# Side-chain replacements in a minibinder against BSOLF_2762

The target is the bacterial nucleoid-associated protein BSOLF_2762.

Target sequence: MNMQNMMKQVKKMQQEMEKAQEALKHKTVTGTAGGGAVQVEMNGHKEVLSIKLKQEVVDPEDLSMLEDLLVLAVNDALAKVDALAQEDLGKITGGLKLPGLF

Starting binder sequence: SEELMREIEESAEMGLELLRRSRNPVHRILLRVYRRFVAEYEGEDREAASILLGLMVNSSDGRDPADRERGKRLLRRYIEVLEERMAREAAS

This is the structural model for those sequences.
Amino acid sequence: MNMQNMMKQVKKMQQEMEKAQEALKHKTVTGTAGGGAVQVEMNGHKEVLSIKLKQEVVDPEDLSMLEDLLVLAVNDALAKVDALAQEDLGKITGGLKLPGLF
Amino acid sequence: SEELMREIEESAEMGLELLRRSRNPVHRILLRVYRRFVAEYEGEDREAASILLGLMVNSSDGRDPADRERGKRLLRRYIEVLEERMAREAAS
């Protein structure tokens, strides 16, 4: 009986994980820097979908400012994806009945 | 068979290594869940729990679709192996 419950819980975890991964692919965040002058759109799988720049950050004589702002915007997007993933996993673990967790 | 069990164990190891090496916060939480789940069992049951979870992770988070489909197939096959073992033990 212990083994049957184990296998049922693993099957349920598999189903919930598949749903969570599919849901994350369709969720997006926007990372920003420079007061919004650089915007990076990213999905829950950490794929960059678009980058938007305002003209004020494009200076051919000072590319390092743009490079710095891009690093900040990408890292901001990555942090937001991590937060989004933690919220979704909270729903997954709340729906699972695991020994020692529930 | 020995070849099937080798495939199962290799796929399970791939899944567990993915959790251990990942910086993804979802995978870090999954590693915590894995440790709690496996800790509820001992001996051969603990080994089975570890294999089941490794296969589950590979089936959902494997690197590409082929790895994920193999993980799903091997998870089904391993469940069948465990069910056959339980049936034999119940008959004795």

All structures and binding outcomes here come from computation, and none has been measured.

## p.Met56Glu

Does p.Met56Glu make the binder stick better than the starting design, our first incumbent? No, predicted binding is worse.

Met56, on binder helix 3, lies against the target's Val10, Met13 and Gln14. With glutamate there, the complex cannot be modelled reliably, so the new contacts are unknown. A reasonable inference is that this largely nonpolar patch cannot repay the cost of stripping water from a charged group. We keep methionine.

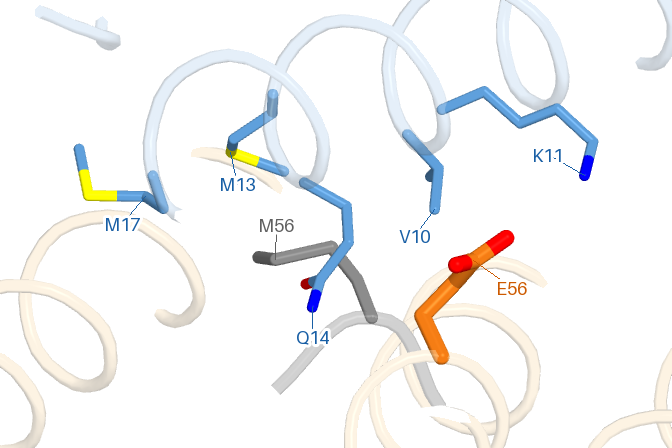
The binder's p.Met56Glu replacement, with the old side chain gray, the new one orange, and target Val10, Lys11, Met13, Gln14 and Met17 blue. Each close-up shows one of several predicted models, with close polar atoms joined by dashes; the text counts only contacts that most of the models share.

## p.Asp61Tyr

If the incumbent acquires p.Asp61Tyr, which way does binding move? Upward, according to the prediction.

On binder helix 3, Asp61 touches and hydrogen-bonds to target Gln21. Tyrosine gives up the bond but stays against Gln21 and also reaches target Met17, whose nonpolar side chain probably suits a ring better than a carboxylate. Elsewhere, binder Val33 and Leu53 ease away from target Leu98 and Met13, respectively. This mutant becomes the incumbent.

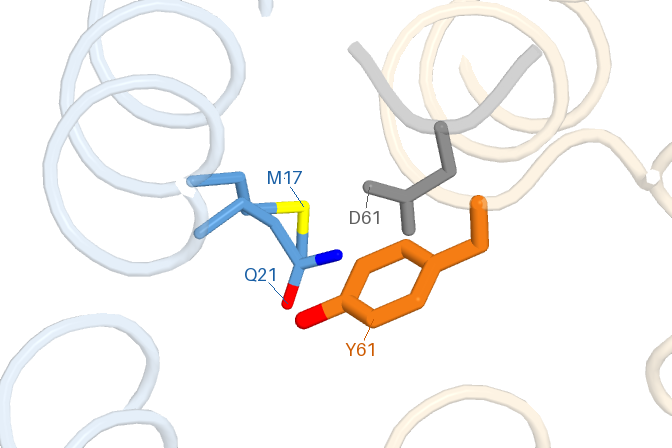
The p.Asp61Tyr replacement beside target Met17 and Gln21.

## p.Ala49Gly

Would p.Ala49Gly count as an affinity-maturing change? No, it erodes predicted affinity.

The methyl group of Ala49, on binder helix 3, rests on target Met6, which glycine only grazes. Binder Leu52 picks up target Met7, but binder Phe37 and Glu83 lose target Gln9 and Met7, respectively. Both the missing methyl and glycine's tendency to loosen helices may contribute. Alanine stays.

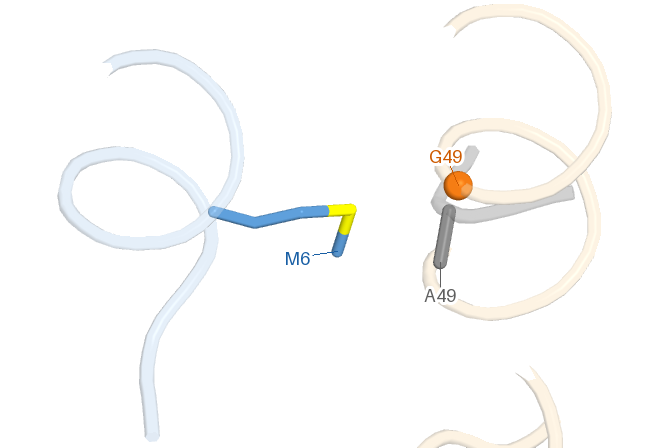
The p.Ala49Gly replacement beside target Met6.

## p.Phe37Asp + p.Tyr61His

What is your view: does p.Phe37Asp + p.Tyr61His tighten the binder's grip? No, computed binding is far worse.

In the incumbent, Phe37 on helix 2 nestles among target Met6, Gln9, Val10, Leu96 and Leu98, while binder Tyr61 meets target Met17 and Gln21. The mutant has no trustworthy placement on the target. Putting a charge in phenylalanine's oily surroundings is a plausible cause, but we cannot separate its effect from the histidine's. Neither replacement is kept.

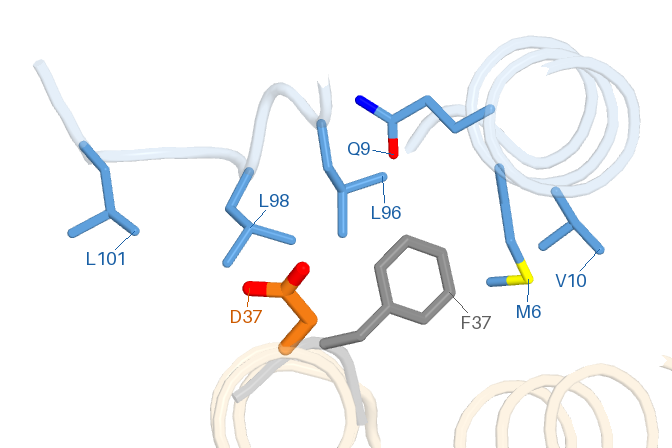
The p.Phe37Asp replacement, laid onto the incumbent's pose, with target Met6, Gln9, Val10, Leu96, Leu98 and Leu101.

## p.Ser60Val

Suppose the incumbent takes on p.Ser60Val: where does binding go? Upward, and by a large predicted margin.

Ser60, on binder helix 3, touches only Met17 of the target. Valine keeps that contact and extends to target Glu18 and Gln21. Meanwhile, binder Leu52 settles against target Met7, and binder Ser59 hydrogen-bonds to target Gln14. Valine's methyl groups probably fill space that serine leaves open, since even polar neighbours offer carbon atoms to lean on. This is our new incumbent.

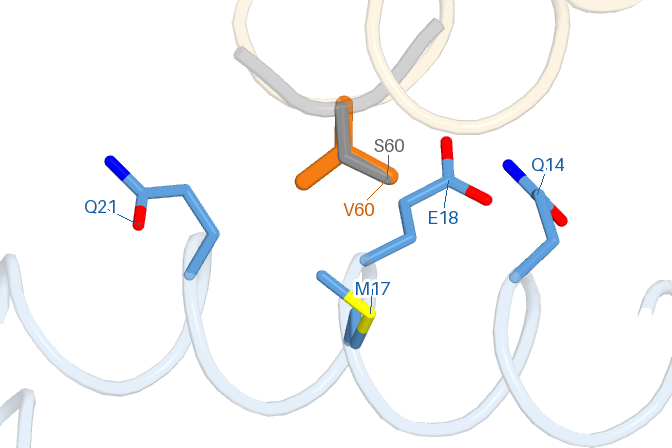
The p.Ser60Val replacement among target Gln14, Met17, Glu18 and Gln21.

## p.Asn24Asp

Does p.Asn24Asp mature affinity? No, modelled affinity stays about flat.

Asn24 sits in a binder loop, just brushing target Lys46 and Asp82. Aspartate forms a salt bridge with the lysine but also brings its negative charge close to that of Asp82. Attraction and repulsion may roughly cancel, so the incumbent stands.

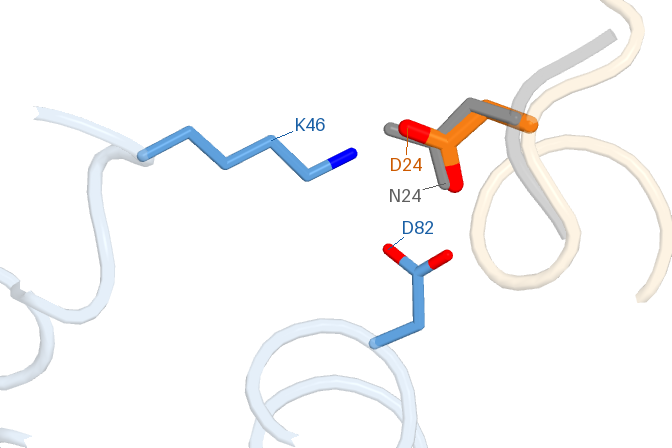
The p.Asn24Asp replacement near target Lys46 and Asp82.

## p.Leu53Asp + p.Leu75Phe

Will the binder hold on better with p.Leu53Asp + p.Leu75Phe? No, it is predicted to bind less well.

Leu53, on binder helix 3, only skims target Val10 and Met13, and aspartate makes no lasting target contact. On binder helix 4, Leu75 meets target Gln14, and phenylalanine adds Val10 and Lys11. Binder Tyr34 gains target Met13, but binder Ala49 and Leu52 lose target Met6 and Met7, respectively. A charge at position 53 may disturb nearby packing, though either replacement could be responsible. Both are dropped.

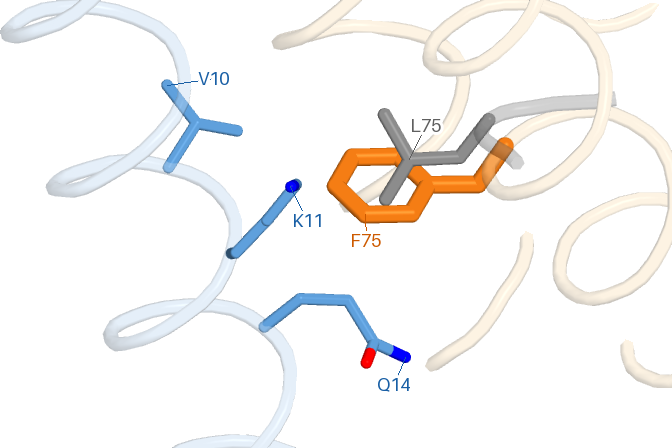
The p.Leu75Phe replacement with target Val10, Lys11 and Gln14.

## p.Val33Ala

In which direction would p.Val33Ala push binding? Downward, the prediction says.

Val33, on binder helix 2, leans on target Thr93. Alanine touches target Leu101 instead, and binder Leu30 loses its hold on target Leu89. Valine's extra bulk may help seat this helix against the target. We retain valine.

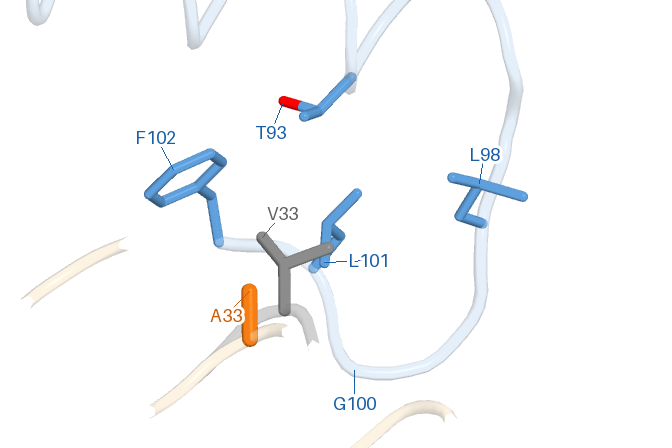
The p.Val33Ala replacement with target Thr93, Leu98, Gly100, Leu101 and Phe102.

## p.Ile29Gln + p.Arg76Asp

Would you call p.Ile29Gln + p.Arg76Asp affinity-maturing? Yes, the pair raises predicted affinity.

Ile29, on binder helix 2, lies against target Gln86 and Leu89. Glutamine preserves that packing and adds hydrogen bonds to the side chain and backbone of Gln86, although binder Val26 loses touch with that residue. On binder helix 4, Arg76 has no consistent target partner, whereas aspartate forms a salt bridge with target Lys11. Both changes make chemical sense, but neither is tested alone, so the credit belongs to the pair. This mutant takes over as incumbent.

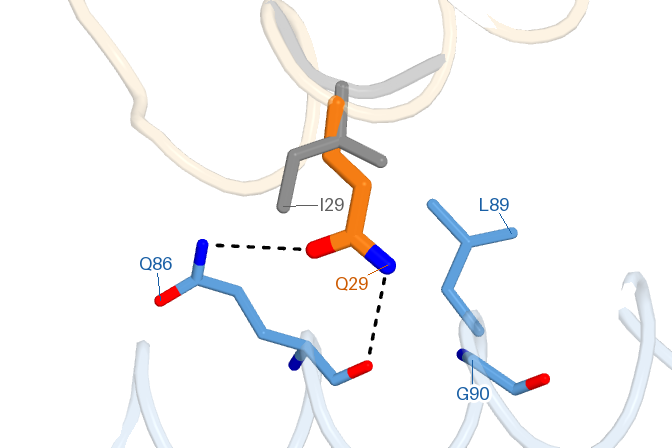
The p.Ile29Gln replacement beside target Gln86, Leu89 and Gly90.

## p.Asn24Asp in a different background

Does p.Asn24Asp help this newer incumbent stick? No, computed binding remains roughly where it was.

The binder's asparagine again makes only glancing contact with target Lys46 and Asp82. This time aspartate sits near the like charge of Asp82 without bridging to Lys46. Farther off, binder Phe37 and Tyr41 gain target Leu96 and Pro99, respectively, while binder Lys72 loses packing against target Glu18. Neither background shows a benefit from the charge, and Asn24 stays.

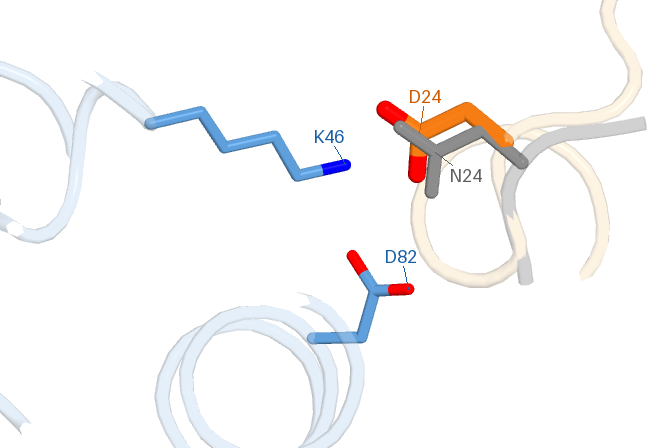
The p.Asn24Asp replacement in this background, with target Lys46 and Asp82.

## p.Glu83Gln

Imagine adding p.Glu83Gln: which way does binding shift? Probably nowhere, as the prediction is about level.

Glu83, on binder helix 4, rests against target Met7, and glutamine does the same. The two have nearly the same shape, which suggests that the charge matters little here. The incumbent is unchanged.

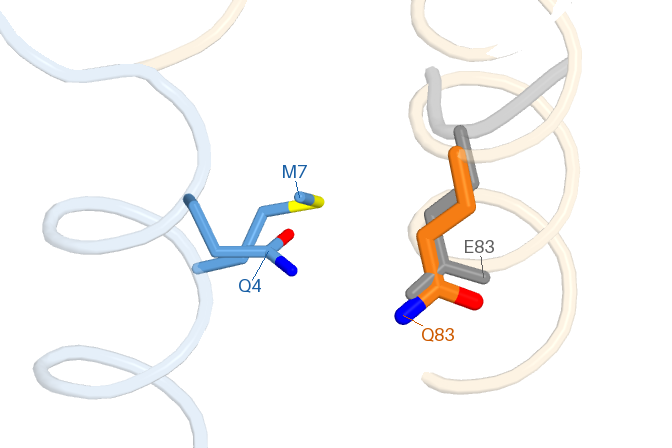
The p.Glu83Gln replacement near target Gln4 and Met7.

## p.Met56Leu + p.Glu83Asn

Is p.Met56Leu + p.Glu83Asn a step in affinity maturation? No, expected affinity hardly moves.

Leucine at binder position 56 covers the same target residues as methionine: Val10, Met13, Gln14 and Met17. The shorter asparagine at position 83 scarcely reaches target Met7, and binder Tyr61 picks up target Gln21. Set beside the earlier glutamate mutant, this suggests that position 56 needs nonpolar bulk more than methionine itself, though paired effects could offset each other. Neither replacement goes forward.

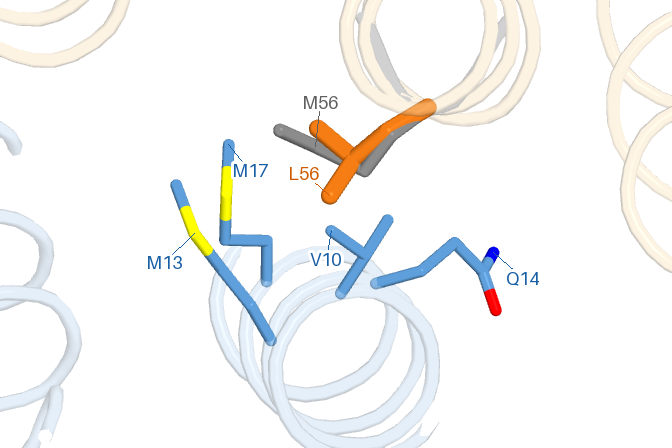
The p.Met56Leu replacement among target Val10, Met13, Gln14 and Met17.

## p.Val60His

Do you expect p.Val60His to improve the binder's hold? It does not, and predicted binding weakens.

Histidine touches target Met17, Glu18 and Gln21 just as valine does, so its own contacts do not explain the decline. Elsewhere, binder Leu30 and Lys72 lose packing against target Met17 and Glu18, respectively. With serine also faring worse, the site seems to prefer a compact nonpolar group to a polar one, small or large. Valine stays.

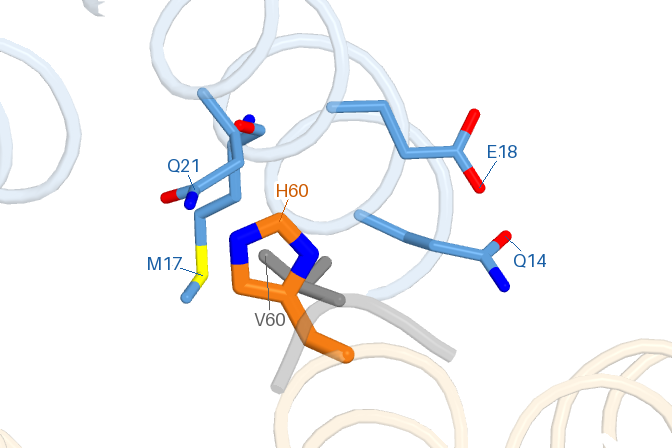
The p.Val60His replacement among target Gln14, Met17, Glu18 and Gln21.

## p.Met86Ala

Were the incumbent to carry p.Met86Ala, would binding rise or fall? Most likely neither, since modelled binding is about the same.

Met86, on binder helix 4, lies across target Met3, Gln4 and Met7, while alanine keeps no regular contact. Perhaps packing so near the end of the target chain contributes little: a visible contact need not be an important one. The incumbent keeps Met86.

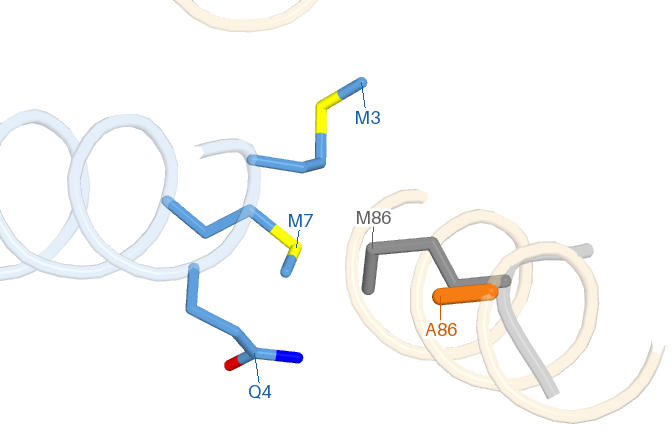
The p.Met86Ala replacement near target Met3, Gln4 and Met7.

## p.Val26Asn + p.Val33Leu

Does p.Val26Asn + p.Val33Leu qualify as affinity-maturing? No, computed affinity declines.

Both positions are on binder helix 2. Val26 touches target Ala85, and asparagine adds packing against target Gln86 and hydrogen bonds to the backbones of Asp82 and Gln86. Leucine at 33 keeps target Thr93 and adds Leu101, while binder Asp45 and Tyr61 gain target Met3 and Gln21, respectively.

However, binder Pro25 leaves target Asp82, and binder Gln29 loses its packing and backbone hydrogen bond with target Gln86. The new contacts may displace more useful ones, though we cannot blame either replacement alone. We keep both valines.

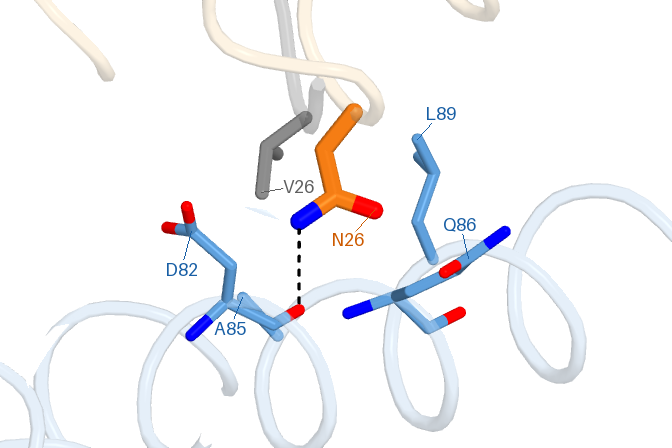
The p.Val26Asn replacement with target Asp82, Ala85, Gln86 and Leu89.

## p.Lys72Arg

Does the binder stick better with p.Lys72Arg? No, predicted binding is much as before.

Lys72, on binder helix 4, lies against target Glu18 and forms a salt bridge with it. Arginine preserves the bridge without the packing, and binder Val60 draws away from target Glu18 and Gln21. The retained charge pairing may explain the tolerance. Lysine remains.

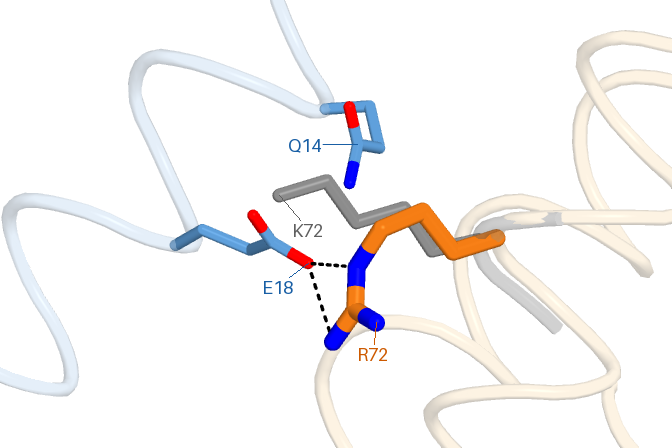
The p.Lys72Arg replacement beside target Gln14 and Glu18.

## p.Val26Ile

If we give the incumbent p.Val26Ile, where does binding head? Downward, by prediction.

Isoleucine keeps valine's contact with target Ala85 and extends to Gln86. Binder Gln29 again loses its packing and backbone hydrogen bond with that glutamine, and binder Lys72 loses packing against target Glu18. Both mutants at position 26 thus disturb Gln29, suggesting that the two binder positions compete for room around target Gln86. Valine stays.

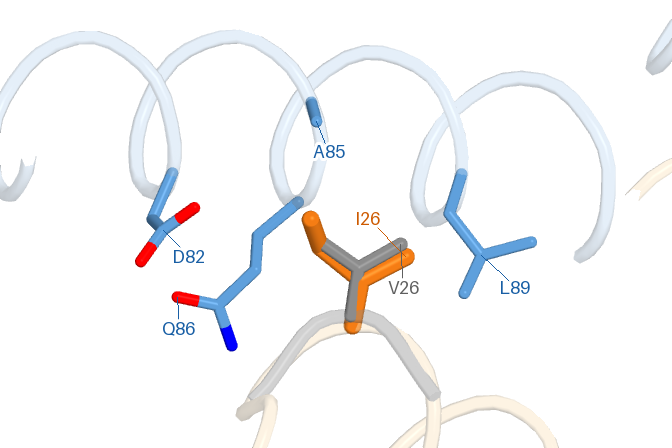
The p.Val26Ile replacement with target Asp82, Ala85, Gln86 and Leu89.

## What does this target want from a binder?

The best design overall carries p.Ile29Gln + p.Ser60Val + p.Asp61Tyr + p.Arg76Asp. It is predicted to bind far better than the start, and its interface is modelled with confidence.

Final binder sequence: SEELMREIEESAEMGLELLRRSRNPVHRQLLRVYRRFVAEYEGEDREAASILLGLMVNSVYGRDPADRERGKRLLDRYIEVLEERMAREAAS

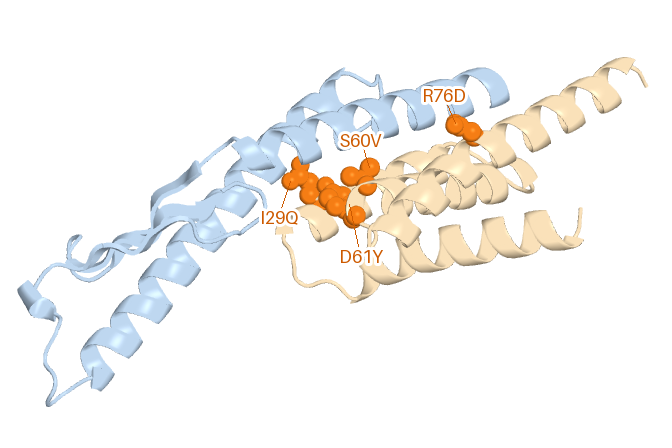
The whole final complex, with the target pale blue, the binder pale orange, and side chains that differ from the start as orange spheres.

The predictions favor nonpolar cover along the target helix from Met6 to Gln21. On the binder, that means alanine at 49, methionine or probably leucine at 56, compact valine at 60, tyrosine at 61 and, on less direct evidence, phenylalanine at 37. Facing target Ala85 and Thr93, they favor valines at binder positions 26 and 33.

Polar residues appear useful where they have a partner: binder Gln29 with target Gln86 and binder Asp76 with target Lys11, supported only as a pair. Either lysine or arginine at binder position 72 can meet target Glu18, and the replacements tried at 24, 83 and 86 make little difference.

The predictions argue against glutamate at binder position 56, smaller side chains at 33 or 49, polar ones at 60, and crowding Gln29 from position 26. Aspartate at 37 or 53 is also suspect, though each appears only alongside another replacement.